# Fitting a nanobody to a PqqD family protein

A phenylalanine stands out on the edge strand of this target, a PqqD family protein from Erythrobacteraceae. The binding site spans that strand and the helices beside it, and the binder is a 124-residue nanobody. Nothing here is measured: every structure and every effect on binding is a computer prediction.

Target: MAMIRKAASDIIETDVDDETIIVSLESGEMFSLSGTARAIWEKLEAGMDESDLVDALTDEFEVEEEVLRADLAKFLADSREAGLIES

Starting nanobody: QVQLQESGGGLVQTGGSLRLSCKASGRTSGIDVMAWSRQAPGKQREFVASIAWRIGFSYYSGSVKGRFTVSRDNAKETVYLQMNDLKPEDSAVYYCAADEESFTFKPSDDYAYWGRGTQVTVSS

That phenylalanine is target F31. The binder's CDR2 loop runs alongside its strand, while CDR3 meets the helix carrying target K74, F75 and D78. Numbering is sequential along each chain, with no antibody scheme. Each mutant is made from the template, the best design so far, and compared with it. Replacements are always in the binder.

## 1. R54Y+F103Y

Can I order R54Y+F103Y without worrying about losing binding?

Result: No, predicted binding drops sharply. Binder R54 forms a salt bridge with target D71, and binder F103 rests on target K74, F75 and D78. Tyrosine cannot supply arginine's charge, which may matter, but the mutant has no reliable pose and neither replacement can be singled out.

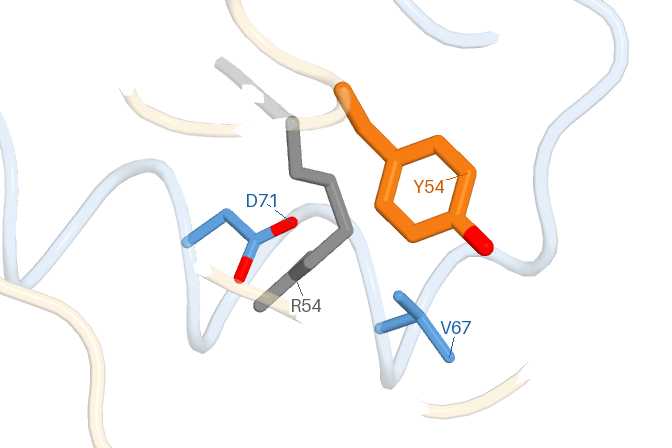
R54Y near target V67 and D71, with the old side chain gray, the new one orange and target residues blue. Throughout, dashed lines are the polar contacts of just the one model drawn; the discussion ignores those that don't recur across predictions.

## 2. F57G+S58A

True or false: with F57G+S58A, the binder no longer binds as well as the template.

Result: True, it is predicted to bind less well. Binder F57 lies against target F31 and L33, whereas glycine only grazes the strand. Binder A58 keeps the backbone hydrogen bond to target S32, so the missing ring is the likelier cause.

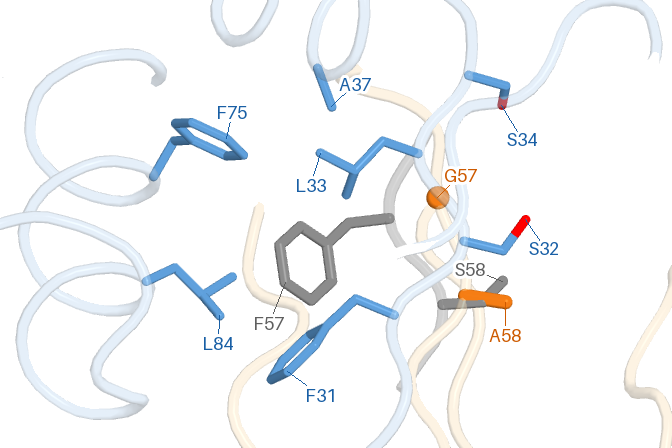
F57G+S58A beside target F31, S32 and L33.

## 3. F57G+F103Y

Is the F57G+F103Y mutant a stronger binder?

Result: No, it is predicted to be far weaker. The ring at binder position 57 is gone again, and Y103 touches target K74 without phenylalanine's contacts with F75 and D78. Binder F105 reaches target L33, F75 and L84, apparently too little to offset the lost packing.

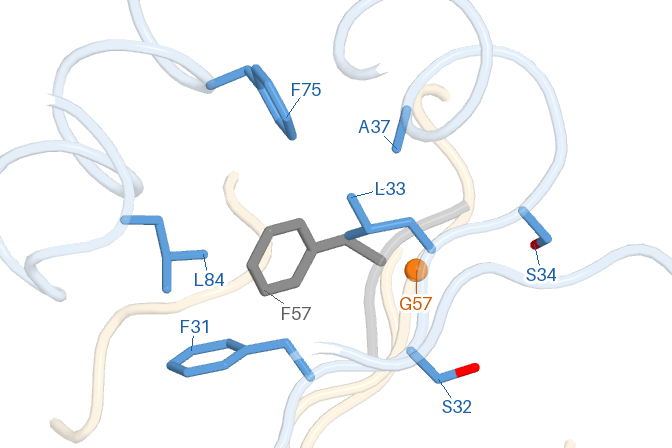
F57G among target F31, L33 and F75.

## 4. G56L+F57Y

Does the binder bind better with G56L+F57Y?

Result: No, the prediction is much worse, with no dependable pose. In the template, the backbone of binder G56 hydrogen-bonds to target S34. Leucine may crowd that close approach, or tyrosine's hydroxyl may suit the greasy surroundings of position 57 poorly.

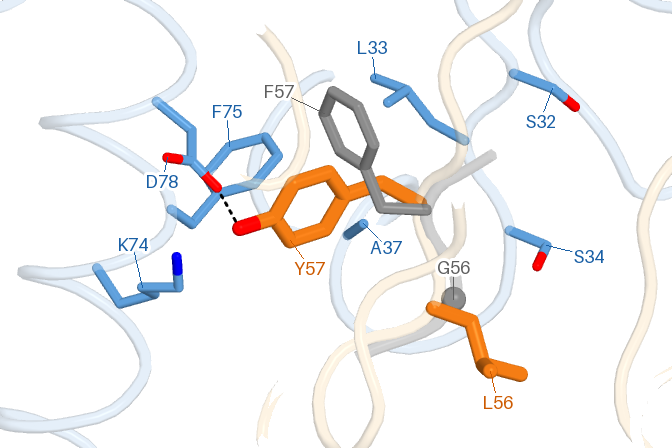
G56L+F57Y near target L33, S34 and F75.

## 5. S102G

Can I order S102G and count on keeping binding?

Result: Yes, binding is predicted to improve, and this becomes the template. Binder S102 only brushes target D71 and K74, while the backbone of G102 hydrogen-bonds to K74. Binder D32 and I55 also gain contact with K74, and F57 with target D78. Glycine's flexibility plausibly lets CDR3 settle against the helix.

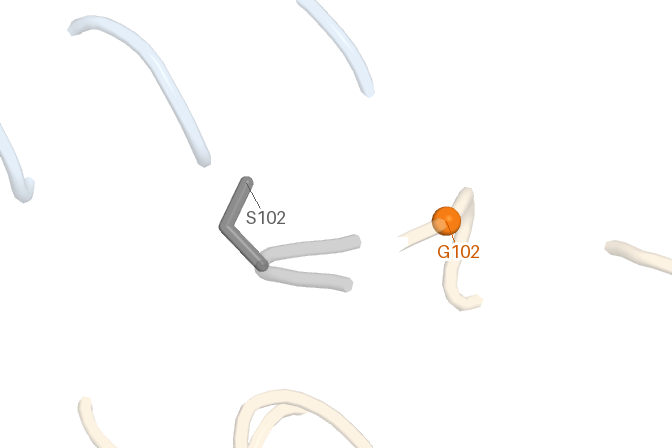
S102G, with the old binder laid onto the new pose and no target residue close enough to draw.

## 6. D32Q+T104H

True or false: D32Q+T104H leaves the binder weaker than the template.

Result: True, predicted binding falls a long way. Binder D32, in CDR1, makes a salt bridge with target K74, and binder T104 hydrogen-bonds to target D78. Neither new residue holds a steady contact. Losing polar partners for these charged helix residues probably hurts, though the blame cannot be divided.

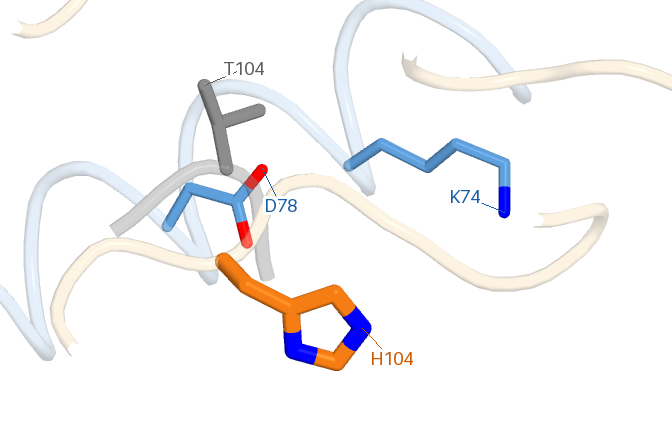
T104H near target K74 and D78.

## 7. F103R+F105Y

Is the F103R+F105Y mutant a stronger binder?

Result: Yes, it is predicted to be stronger, and both replacements enter the template. At binder position 103, packing on target A77 and E81 gives way to a backbone hydrogen bond to K74. Binder Y105 keeps phenylalanine's contacts with target F31, E81 and A82 and adds a backbone hydrogen bond to D78, although binder G102 and T104 lose their hydrogen bonds. Arginine may suit this acidic stretch of helix, but neither replacement is tested alone.

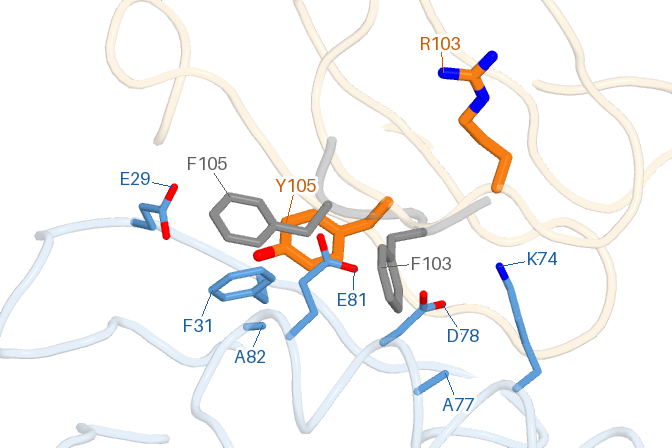
F103R+F105Y beside target F31, K74, D78 and E81.

## 8. E101G

Does the binder bind better with E101G?

Result: No, predicted binding is about the same, and the template stays. Binder E101 pairs with target K74 in the starting design but has no steady contact by now. Glycine has none either, so there seems little to lose.

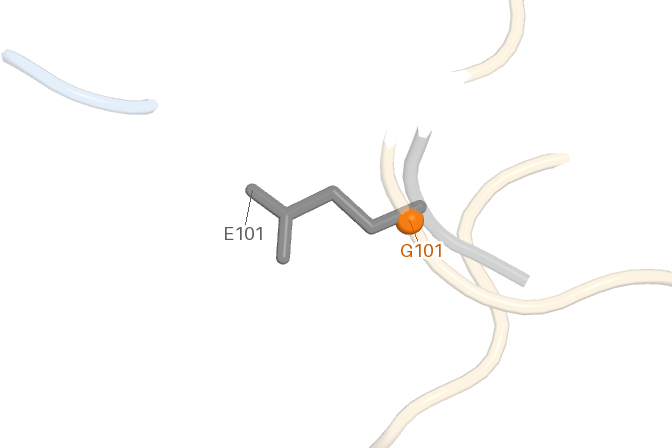
E101G, with no target residue close enough to draw.

## 9. I55L+Y59L

Can I order I55L+Y59L without putting binding at risk?

Result: No, a large loss is predicted. Binder I55 nestles among target T36, A37, D71, K74 and F75. Leucine loses the packing on A37 and K74 and the backbone hydrogen bond with T36. Binder L59 still touches target E29 and F31 but cannot make tyrosine's hydrogen bond to E29. Either change could be costly.

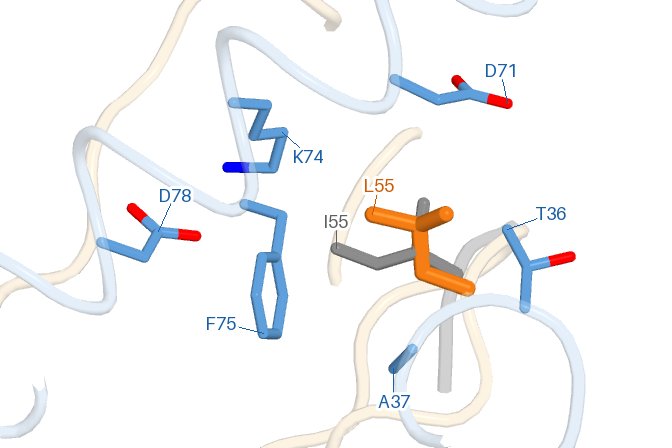
I55L among target T36, A37, D71 and F75.

## 10. S58N

True or false: with S58N, the binder falls short of the template.

Result: True, it is predicted to bind less well. Asparagine keeps serine's contacts with target S32 and even adds a hydrogen bond to it. However, binder G56 loses a hydrogen bond to target S34, suggesting that the larger side chain disturbs the neighboring strand pairing.

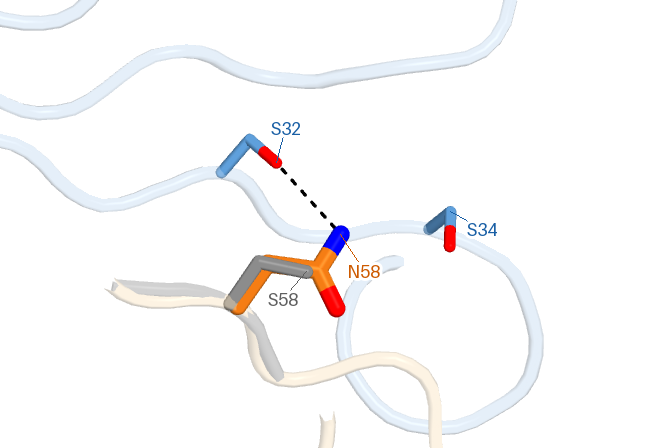
S58N beside target S32 and S34.

## 11. Y59D

Is the Y59D mutant a stronger binder?

Result: No, the prediction makes it far weaker. Aspartate still touches target F31 but loses tyrosine's packing and hydrogen bond with target E29. Binder Y60 also loses its backbone bond with target M30. As with leucine, the ring and hydroxyl are missing, and here a negative charge probably repels E29 too.

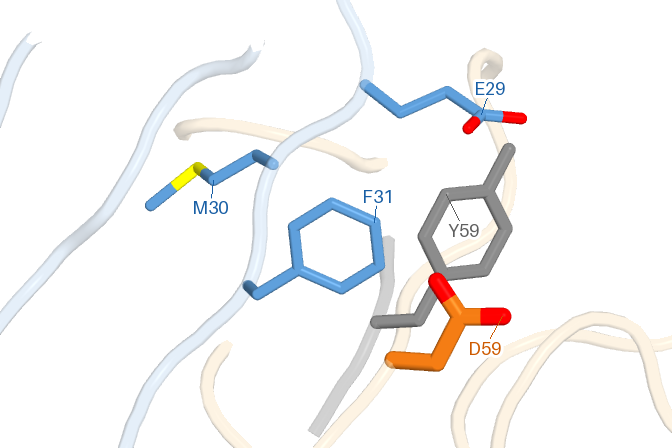
Y59D beside target E29, M30 and F31.

## 12. F57R

Does the binder bind better with F57R?

Result: No, predicted binding is far worse, and no trustworthy pose emerges. Binder F57 now sits among target F31, L33, D78, S79 and L84. This largely hydrophobic pocket seems to need a nonpolar ring, a reading that also fits the glycine and tyrosine mutants.

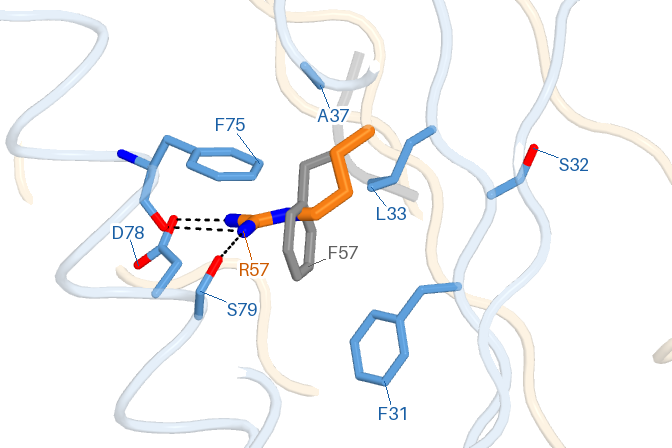
F57R near target F31, L33, F75 and D78.

## 13. I55L+F57G

Can I order I55L+F57G and expect binding to hold?

Result: No, binding is predicted to fall steeply. Binder L55 keeps its backbone bonds with target T36 and A37 but no longer packs on A37 or K74, and G57 leaves the pocket unfilled. The pose shifts, bringing binder R54 near the like charge of target K74. Poorer hydrophobic anchoring is a plausible cause.

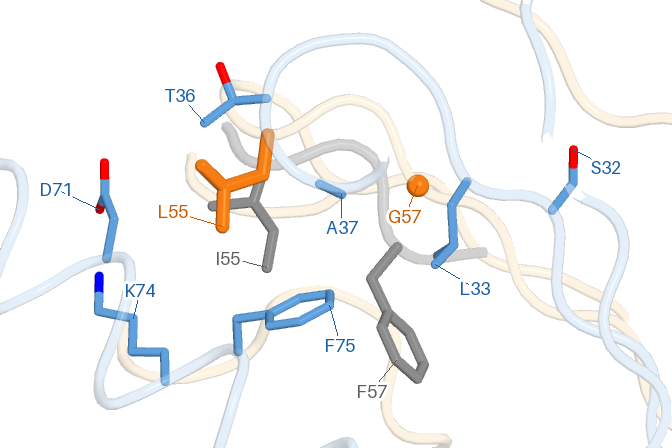
I55L+F57G near target L33, T36, A37 and F75.

## 14. R54W+S58R

True or false: R54W+S58R weakens binding relative to the template.

Result: True, and the predicted loss is large. Binder W54 lies on target T36 and D71 but cannot form arginine's salt bridge with D71. Binder R58 gains a hydrogen bond to target S34, while binder G56 loses one there and I55 loses its backbone bond with T36. Both the missing charge and the added bulk may contribute.

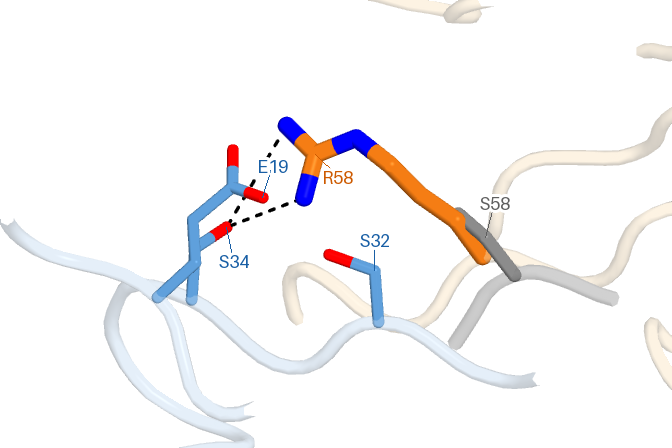
S58R near target E19, S32 and S34.

## 15. S58A+P107G

Is the S58A+P107G mutant a stronger binder?

Result: Yes, stronger binding is predicted, and it becomes the template. Binder A58 gives up serine's packing on target S32 but keeps the backbone bond. Neither proline nor glycine at binder position 107 steadily touches the target. Elsewhere, binder R54 gains target V67 and F57 gains F75, while other contacts lapse. The contacts do not clearly explain the gain or assign it to either replacement.

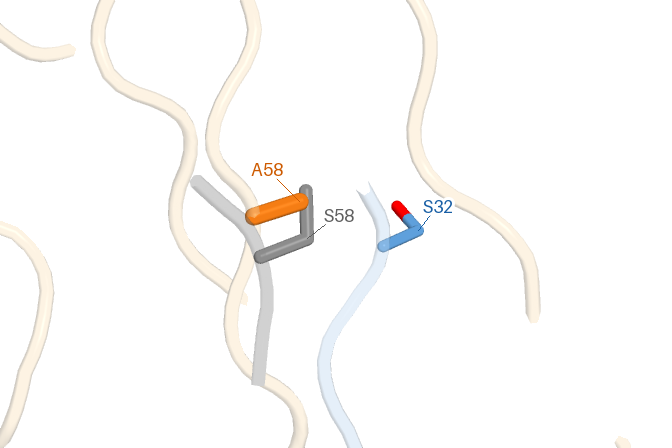
S58A beside target S32.

## 16. I55R+G102E

Does the binder bind better with I55R+G102E?

Result: No, it is predicted to bind much worse, so the template stays. Binder R55 loses isoleucine's packing on target T36, A37 and F75 and puts a positive charge near K74. Binder E102, like glycine, hardly reaches K74. The pose shifts, and the charge at position 55 is the likelier, though unproven, cause.

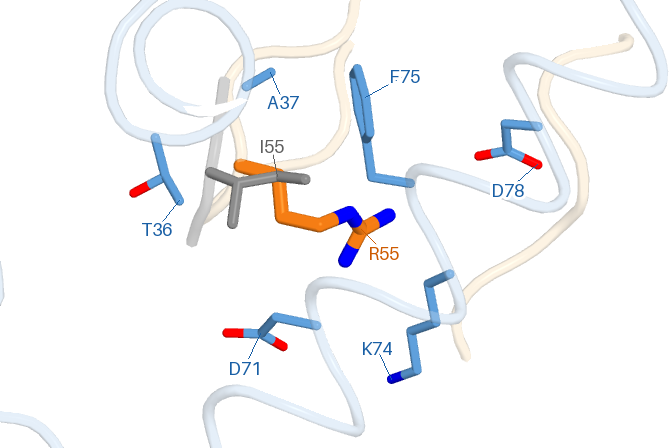
I55R among target T36, A37, K74 and F75.

## What this target wants

The best design is mutant 15, which carries S58A+S102G+F103R+F105Y+P107G. It is predicted to bind far better than the start, with a confidently modelled interface.

Final nanobody: QVQLQESGGGLVQTGGSLRLSCKASGRTSGIDVMAWSRQAPGKQREFVASIAWRIGFAYYSGSVKGRFTVSRDNAKETVYLQMNDLKPEDSAVYYCAADEEGRTYKGSDDYAYWGRGTQVTVSS

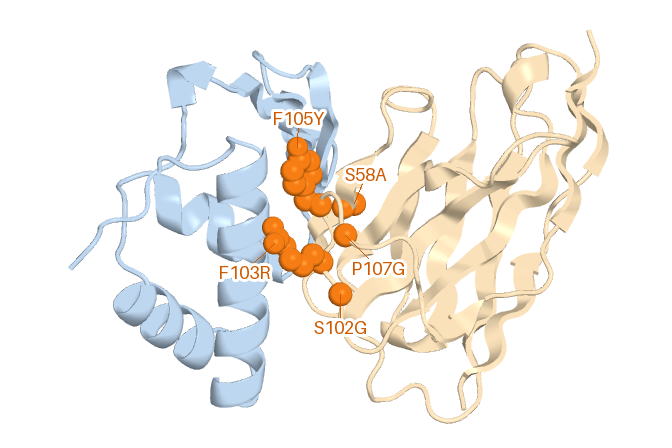
The final complex, with the target pale blue, the binder pale orange and side chains that differ from the start as orange spheres.

The predictions favor a binder whose backbone, from position 55 to 60, pairs with the target from A37 back to M30. Along this stretch they favor isoleucine at 55 against target T36, A37 and F75, glycine at 56, and phenylalanine at 57 in the pocket of target F31, L33, F75 and L84. Position 58 does best with a small side chain, and 59 with a tyrosine that covers target F31 and hydrogen-bonds to E29.

Around that core, they favor complementary charges. In the final model, binder R54 pairs with target D71, D32 with K74, R103 with D78 and E81, and K106 with E29. CDR3 benefits from glycine at 102, while binder T104 and Y105 hydrogen-bond to target D78. Several of these preferences rest on paired replacements and remain tentative.

The predictions argue against emptying or charging the pocket at binder position 57, reshaping I55, enlarging 58, placing an acid at 59 and giving up the R54 salt bridge. An extra hydrogen bond appears to be a poor trade when it disturbs the strand pairing.